How does a small protein grip a helical surface where greasy side chains lie among charged ones? It must cover the former without stranding the latter away from water or a partner. Here an 82-residue minibinder faces that problem on a flowering-plant target, the pentacotripeptide-repeat region of a PRORP domain-containing protein. All structures and binding effects below are computed predictions, not experimental findings.

Target: MIDGTIEPTIVTYTTLIDGLCSTGKHDEALVLWEEMEKKGCIPNRIAYMALISGLCKCNKADIGLDYFHEMEEKEMKPDVFQKMLAPERRNNKDV

Starting binder: PSAATLTRILKLIRFLIAKAIEQGSEEGLEEVEEMMDNILEQFGVSEDRKKEIKKKASEFMEEYGDSELSFDELMEEILKRA

Computed backbone of the complex, before any changes:
Amino acid sequence: MIDGTIEPTIVTYTTLIDGLCSTGKHDEALVLWEEMEKKGCIPNRIAYMALISGLCKCNKADIGLDYFHEMEEKEMKPDVFQKMLAPERRNNKDV
Amino acid sequence: PSAATLTRILKLIRFLIAKAIEQGSEEGLEEVEEMMDNILEQFGVSEDRKKEIKKKASEFMEEYGDSELSFDELMEEILKRA
Repeated sequence: MIDGTIEPTIVTYTTLIDGLCSTGKHDEALVLWEEMEKKGCIPNRIAYMALISGLCKCNKADIGLDYFHEMEEKEMKPDVFQKMLAPERRNNKDV
Repeated sequence: PSAATLTRILKLIRFLIAKAIEQGSEEGLEEVEEMMDNILEQFGVSEDRKKEIKKKASEFMEEYGDSELSFDELMEEILKRA
């Protein structure tokens, strides 16, 4: 498997997930995503983009929406939407 | 689909378009059009709404900066109707 090279990184997982989705193997991509998280590789925006777009290509947009929502909750929101939907300031969370 | 689900679908479509434009490839834009069709079909969006969304998305892809407000206006209109 790994024979004296570094362990898989977020870039390695993202590349594999993109390749699996491109060949229609979305379920294998999801398994790798979970493995990445279990190994402490924190998904970044690029990783979410690869999974979400890949799921949408595989006709699994319902699952892709779930991951898109998760990305937004982790403060990876697009700045453009936040500016258009909110006033000048949105720093009033107190619950 | 519910208004909340439709809103999420539209945000996802806008996100995919922005990604394709940023990459600057014609192949990426063609992939987004195919993905948009698949998304709208999978969630059972009516043919009239699907045509409206695709028209606004095409305008956004062709006139990125100017059409961005039009896509957001569509999103607000759909939310209002729900």

Each variant is made from the best design so far, called the reference, and compared with it. Substituted residues belong to the binder, and the partners they touch belong to the target.

## Variant 1

Binder Arg8 lies against target Leu65 and His69, Ile39 touches Cys56 and Ala61, and Gln42 hydrogen-bonds to Asp62 and the Ala61 backbone. Would you keep or cut arginine 8 to histidine, isoleucine 39 to valine and glutamine 42 to glutamate?

Cut them; predicted binding worsens greatly. No reliable pose emerges, but shorter side chains may loosen the packing, and Glu42 may repel target Asp62.

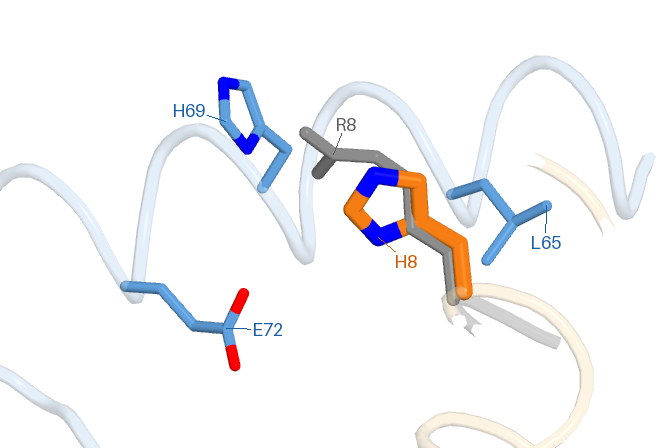
Arginine 8 to histidine, overlaid on the reference pose, with the old side chain gray, the new orange, and target Leu65, His69 and Glu72 blue. Throughout, dashed lines are the polar contacts of just the one model drawn; some don't hold up in repeat predictions, and the text doesn't count them.

## Variant 2

Binder Ile9 grazes Leu65, Met35 covers Ser53, Cys56 and Lys57, and Gln42 has its hydrogen bonds. Would isoleucine 9 to tyrosine, methionine 35 to isoleucine and glutamine 42 to tyrosine weaken binding?

Yes, predicted binding is poorer, and the pose is uncertain. Losing glutamine's hydrogen bonds or methionine's flexibility could be responsible.

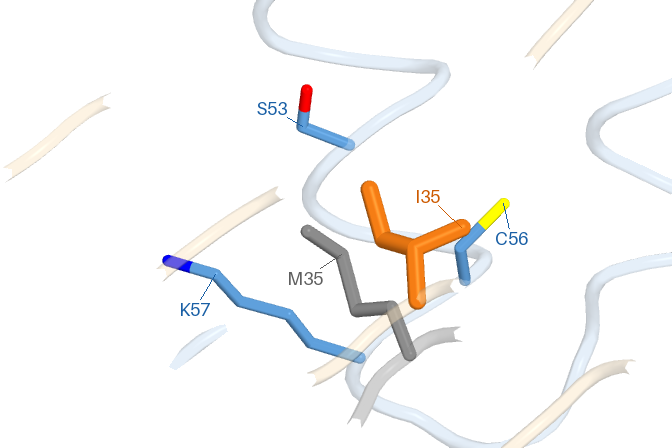
Methionine 35 to isoleucine, beside target Ser53, Cys56 and Lys57.

## Variant 3

Binder Lys11 touches Phe68, Arg14 has no steady partner, and Phe43 rests on Ala61, Asp62 and Leu65. How do lysine 11 to leucine, arginine 14 to phenylalanine and phenylalanine 43 to valine look?

Poor; modelled binding deteriorates. In a shifted pose, Leu11 reaches Phe68, Met84 and Leu85, and the binder's fourth helix gains contacts, but Phe14 and Val43 hold nothing. The lost ring at 43 may outweigh those gains.

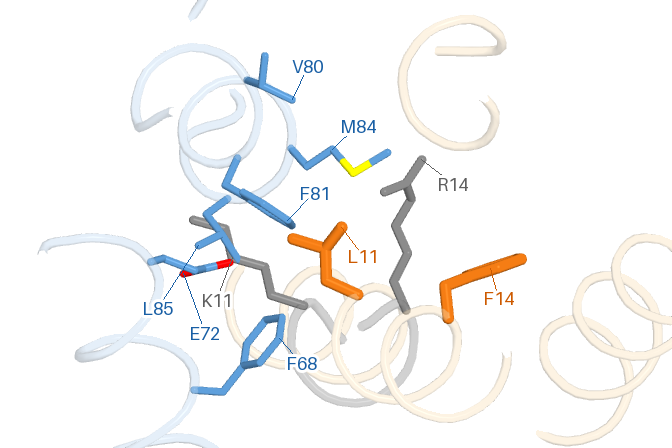
Lysine 11 to leucine and arginine 14 to phenylalanine, near target Phe68, Met84 and Leu85.

## Variant 4

Binder Phe15 meets target Met49, Phe68 and Met71, while Met35 and Phe43 pack from the second helix. How do phenylalanine 15 to tryptophan, methionine 35 to phenylalanine and phenylalanine 43 to alanine alter the interaction?

The predicted interaction is diminished. Trp15 and Phe35 still find partners, but Ala43 does not. The pose shifts, and binder Glu31 loses its salt bridge to Lys57. Adding bulk in two places while removing it in another probably upsets the fit.

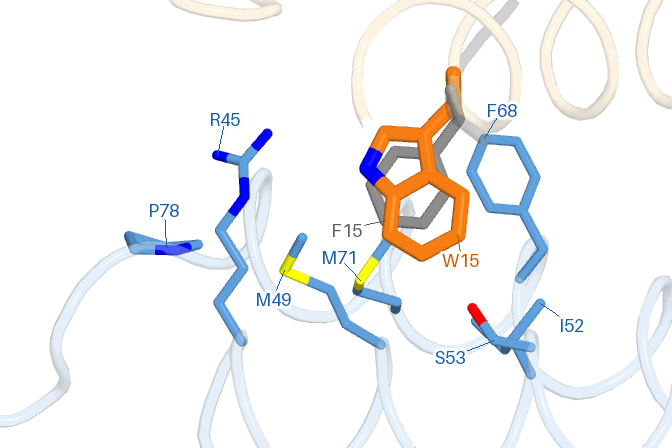
Phenylalanine 15 to tryptophan, among target Met49, Ile52 and Phe68.

## Variant 5

Binder Arg8 touches Leu65 and His69, Lys19 touches Met49, and Leu29 has no regular partner. What is your call on arginine 8 to tryptophan, lysine 19 to isoleucine and leucine 29 to isoleucine?

Keep them; predicted binding improves, and this becomes the reference. Trp8 spreads across Leu65, Phe68, His69 and Glu72, Ile19 stays on Met49, and binder Phe15 gains Ile52, while Ile29 remains unengaged. A broad ring and a nonpolar neighbor for methionine plausibly help, though neither is tested alone.

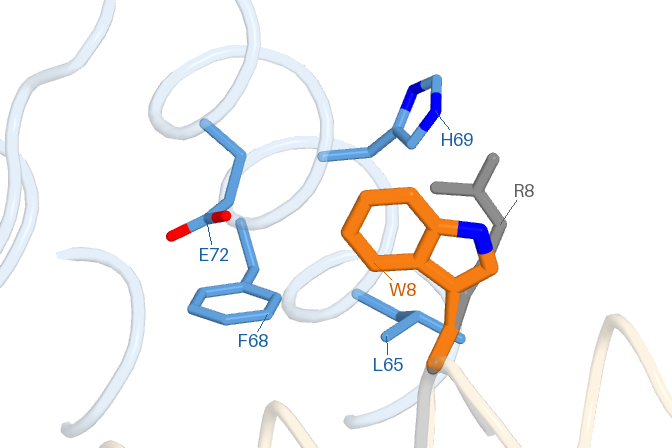
Arginine 8 to tryptophan, with the old binder overlaid on the new pose, by target Leu65, Phe68, His69 and Glu72.

## Variant 6

Binder Phe15 sits among nonpolar side chains, Ala18 makes no lasting contact, and Asn38 hydrogen-bonds to Asn59. Is binding poorer with phenylalanine 15 to tyrosine, alanine 18 to lysine and asparagine 38 to aspartate?

Yes, it is predicted to be far poorer, with no dependable pose. One suspect is tyrosine's hydroxyl, which is costly to bury without a hydrogen-bond partner.

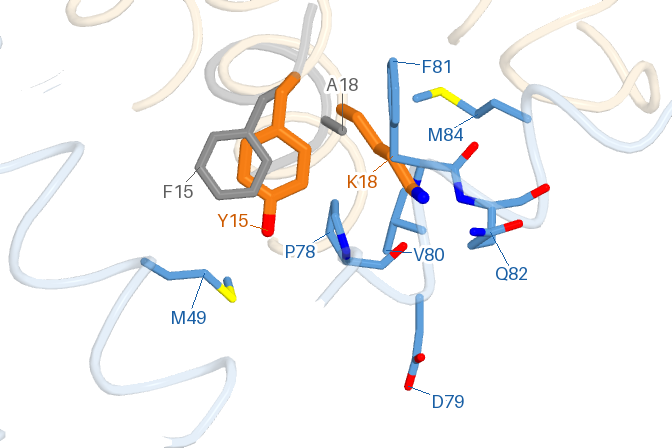
Phenylalanine 15 to tyrosine and alanine 18 to lysine, overlaid on the reference pose near target Met49, Pro78 and Phe81.

## Variant 7

Binder Arg14 has no stable hold on the target. How does arginine 14 to leucine look?

Promising: computed binding improves, and Leu14 joins the reference. The contacts do not explain why, since leucine finds no steady partner either and binder Asn38 loses its hydrogen bond.

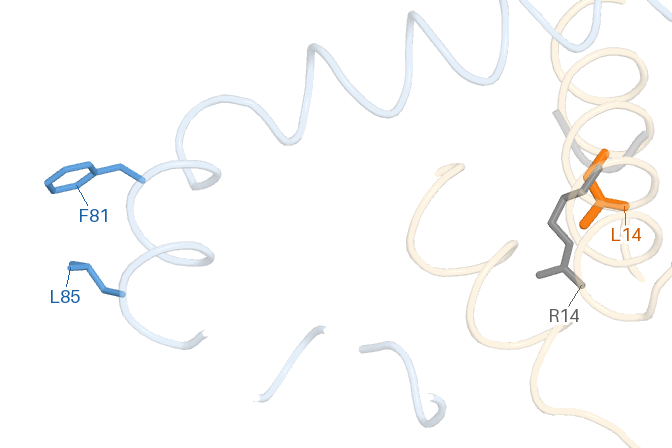
Arginine 14 to leucine, near target Phe81 and Leu85.

## Variant 8

Lys51, on the binder's third helix, lies away from the target. What does lysine 51 to arginine do to the interaction?

It leaves the predicted interaction essentially unaltered and is not carried forward. Arginine keeps the charge and likewise touches no target residue.

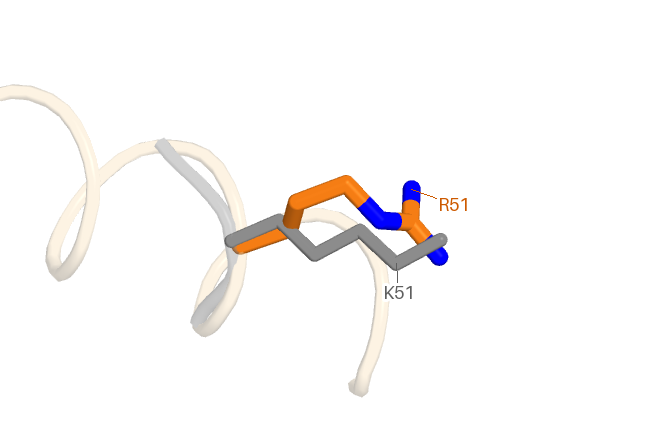
Lysine 51 to arginine, with no target residue nearby.

## Variant 9

Binder Leu12 nestles against Cys56, Leu65 and Phe68, Leu16 meets Ser53 and Cys56, and Glu31 pairs with Lys57. Would you keep or cut leucine 12 to isoleucine, leucine 16 to arginine and glutamate 31 to lysine?

Cut them; modelled binding worsens sharply, and no pose can be trusted. Lys31 likely repels target Lys57, while Arg16 may force a charge into a packed region.

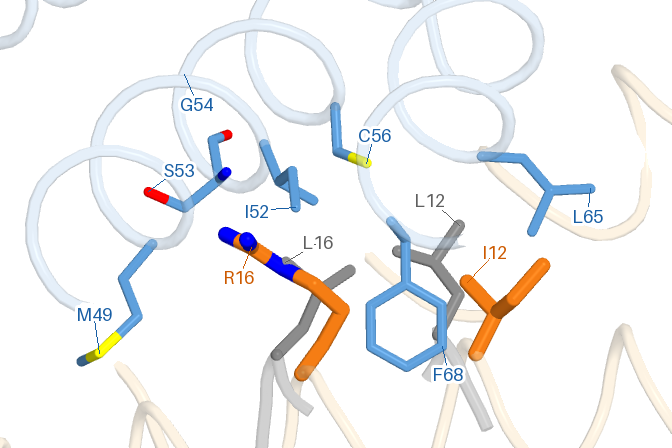
Leucine 12 to isoleucine and leucine 16 to arginine, overlaid on the reference pose by target Ser53, Cys56 and Leu65.

## Variant 10

Binder Ile9 skims Leu65, Phe15 fills its nonpolar patch, and Glu31 holds Lys57. Would isoleucine 9 to phenylalanine, phenylalanine 15 to tyrosine and glutamate 31 to glutamine weaken binding?

Yes, predicted binding falls steeply, and the pose is unresolved. A second large loss involving Tyr15 adds suspicion about its hydroxyl, although neutral Gln31 also cannot form the salt bridge.

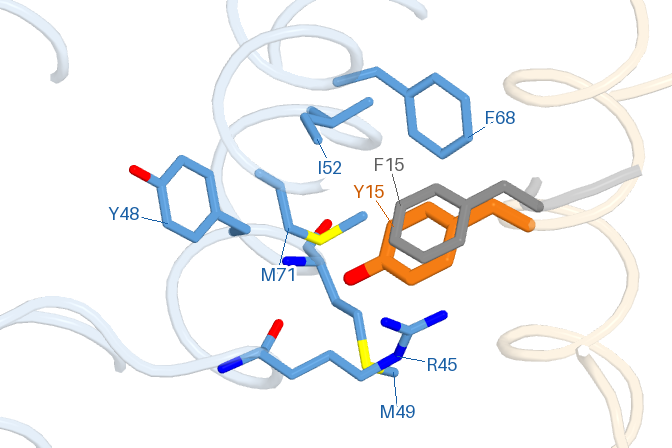
Phenylalanine 15 to tyrosine, overlaid on the reference pose among target Met49, Ile52, Phe68 and Met71.

## Variant 11

Binder Lys11 leans on Phe68; on the fourth helix, Phe71 just brushes Arg45 and Leu79 lacks a partner. How do lysine 11 to arginine, phenylalanine 71 to methionine and leucine 79 to arginine look?

Promising: predicted binding improves, and all three enter the reference. Arg11 keeps Phe68, binder Met71 reaches Met49, and binder Met75 settles against Arg45. Arg79 forms salt bridges with Glu72 and Glu75, despite the like charge of target Arg45 nearby. Together, the substitutions seem to recruit the fourth helix.

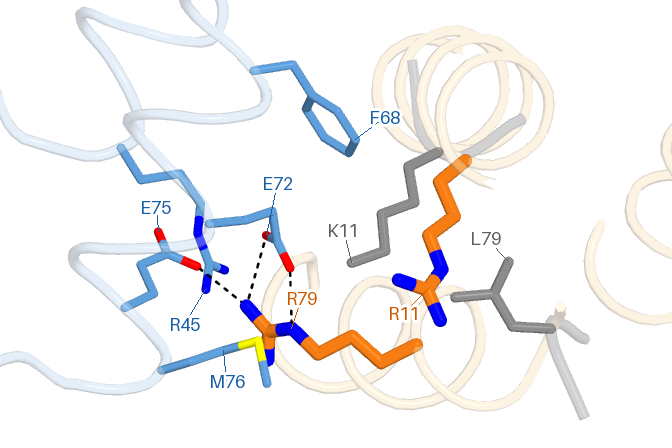
Leucine 79 to arginine and lysine 11 to arginine, with the old binder overlaid on the new pose, by target Arg45, Phe68, Glu72 and Glu75.

## Variant 12

Binder Met75 now rests on Arg45. How does methionine 75 to isoleucine affect the interaction?

The computed interaction is about the same, so methionine stays. Ile75 also touches Arg45, suggesting that either nonpolar shape serves.

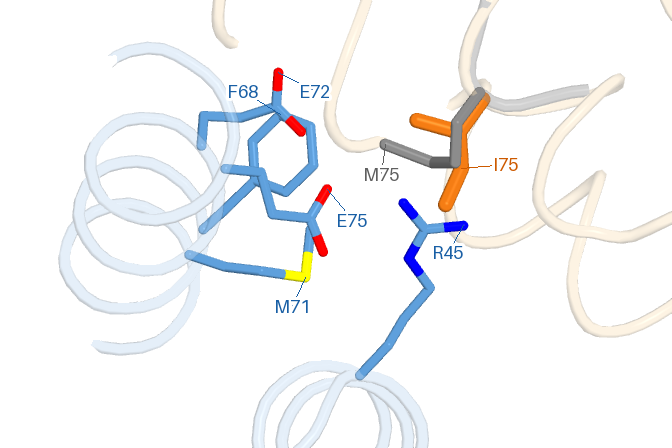
Methionine 75 to isoleucine, near target Arg45, Phe68 and Glu72.

## Variant 13

Binder Gln23, on the first helix, makes no persistent contact. Is glutamine 23 to lysine one to keep, cut or treat with indifference?

Indifference fits; predicted binding is flat, and the reference stands. Lysine finds no partner either.

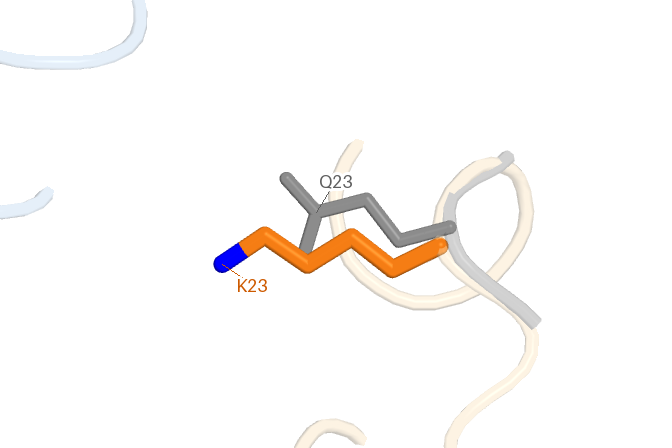
Glutamine 23 to lysine, with no target residue in range.

## Variant 14

Binder Glu68 occupies a loop clear of the target. Does glutamate 68 to glycine make binding poorer?

No, modelled binding is comparable, and glutamate is retained. Glycine is also out of contact, and the loop apparently tolerates its flexibility.

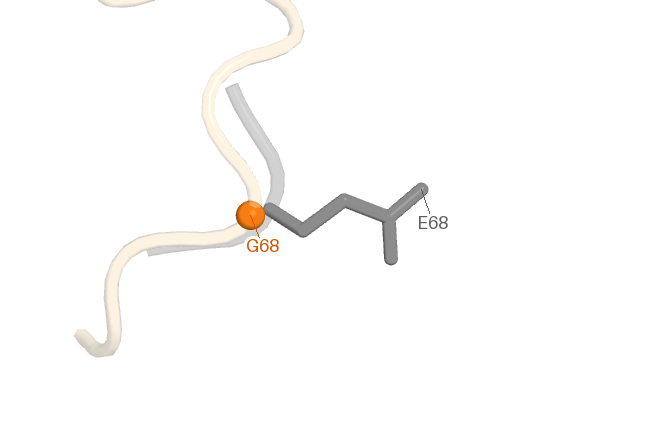
Glutamate 68 to glycine, with no target residue close by.

## Variant 15

Binder Trp8 now covers Phe68, His69 and Glu72, Leu16 meets Ser53 and Cys56, and Phe43 spans Ala61, Asp62 and Leu65. How do tryptophan 8 to phenylalanine, leucine 16 to alanine and phenylalanine 43 to methionine look?

Poor; predicted binding deteriorates. Phe8 touches Leu65 and His69, Ala16 moves to Met49, and Met43 misses Leu65. The shifted binder gains a salt bridge from Arg11 to target Glu72 but loses the one at its own Glu31. The smaller side chains probably fill the interface less well.

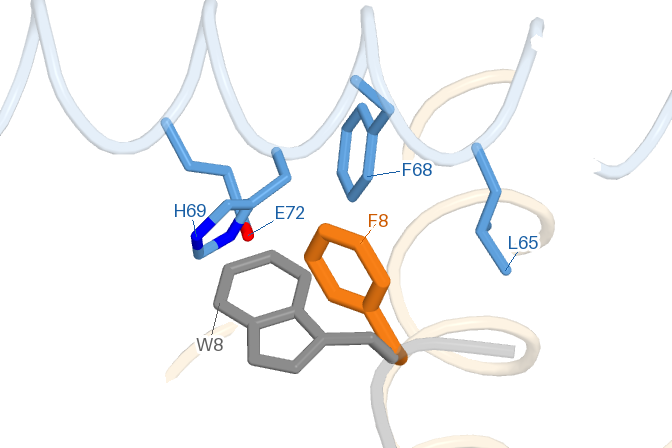
Tryptophan 8 to phenylalanine, beside target Leu65, Phe68, His69 and Glu72.

## Variant 16

Binder Glu34, Lys56 and Leu69 all lack steady partners. How do glutamate 34 to arginine, lysine 56 to methionine and leucine 69 to lysine alter the interaction?

The predicted interaction hardly changes, presumably because the replacements also miss the target. They are not retained.

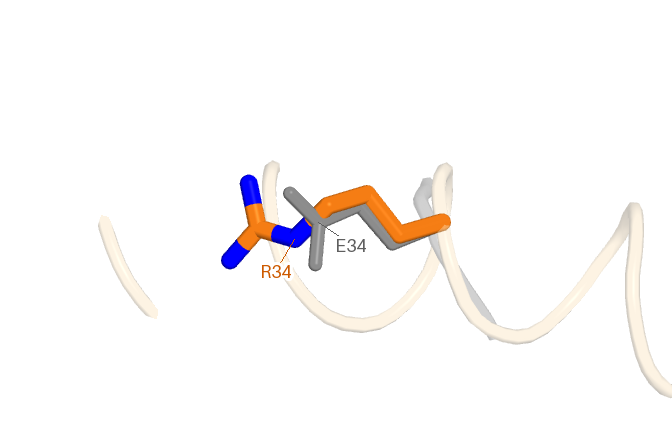
Glutamate 34 to arginine, with no target residue alongside.

## The resulting design

Variant 11 is the best overall, with a confidently modelled interface and far better predicted binding than the start. It carries the new residues Trp8, Arg11, Leu14, Ile19, Ile29, Met71 and Arg79.

Final binder: PSAATLTWILRLILFLIAIAIEQGSEEGIEEVEEMMDNILEQFGVSEDRKKEIKKKASEFMEEYGDSELSMDELMEEIRKRA

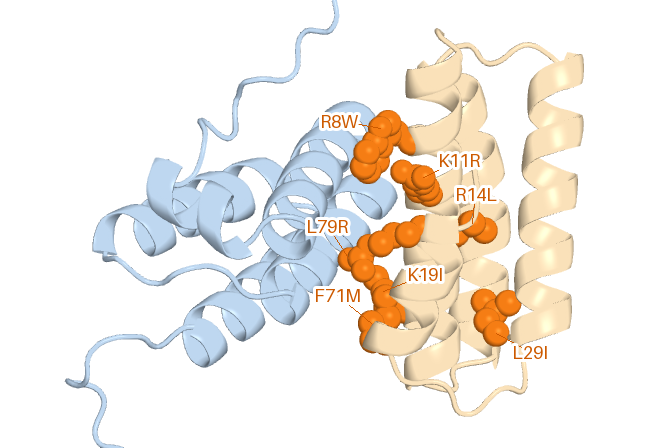
The final complex, with the target pale blue, the binder pale orange and substituted side chains as orange spheres.

The predictions favor a nonpolar face on the binder's first helix: a broad ring at 8, leucines at 12 and 16, phenylalanine at 15 and isoleucine at 19, covering the target around Met49, Cys56, Leu65 and Phe68. Binder Met35, Ile39 and Phe43 extend that packing from the second helix, as do nonpolar residues at 71 and 75 from the fourth. Leucine is also favored at 14, for unclear reasons.

Around this core they favor matched polar partners: binder Glu31 with target Lys57, Gln42 with the target backbone, binder Asp72 with Arg45, and binder Arg79 with Glu72 and Glu75. They argue against tyrosine at 15, smaller side chains at 43, charge or lost bulk at 16, and replacing Glu31 or Gln42, although each warning rests on substitutions made in combination.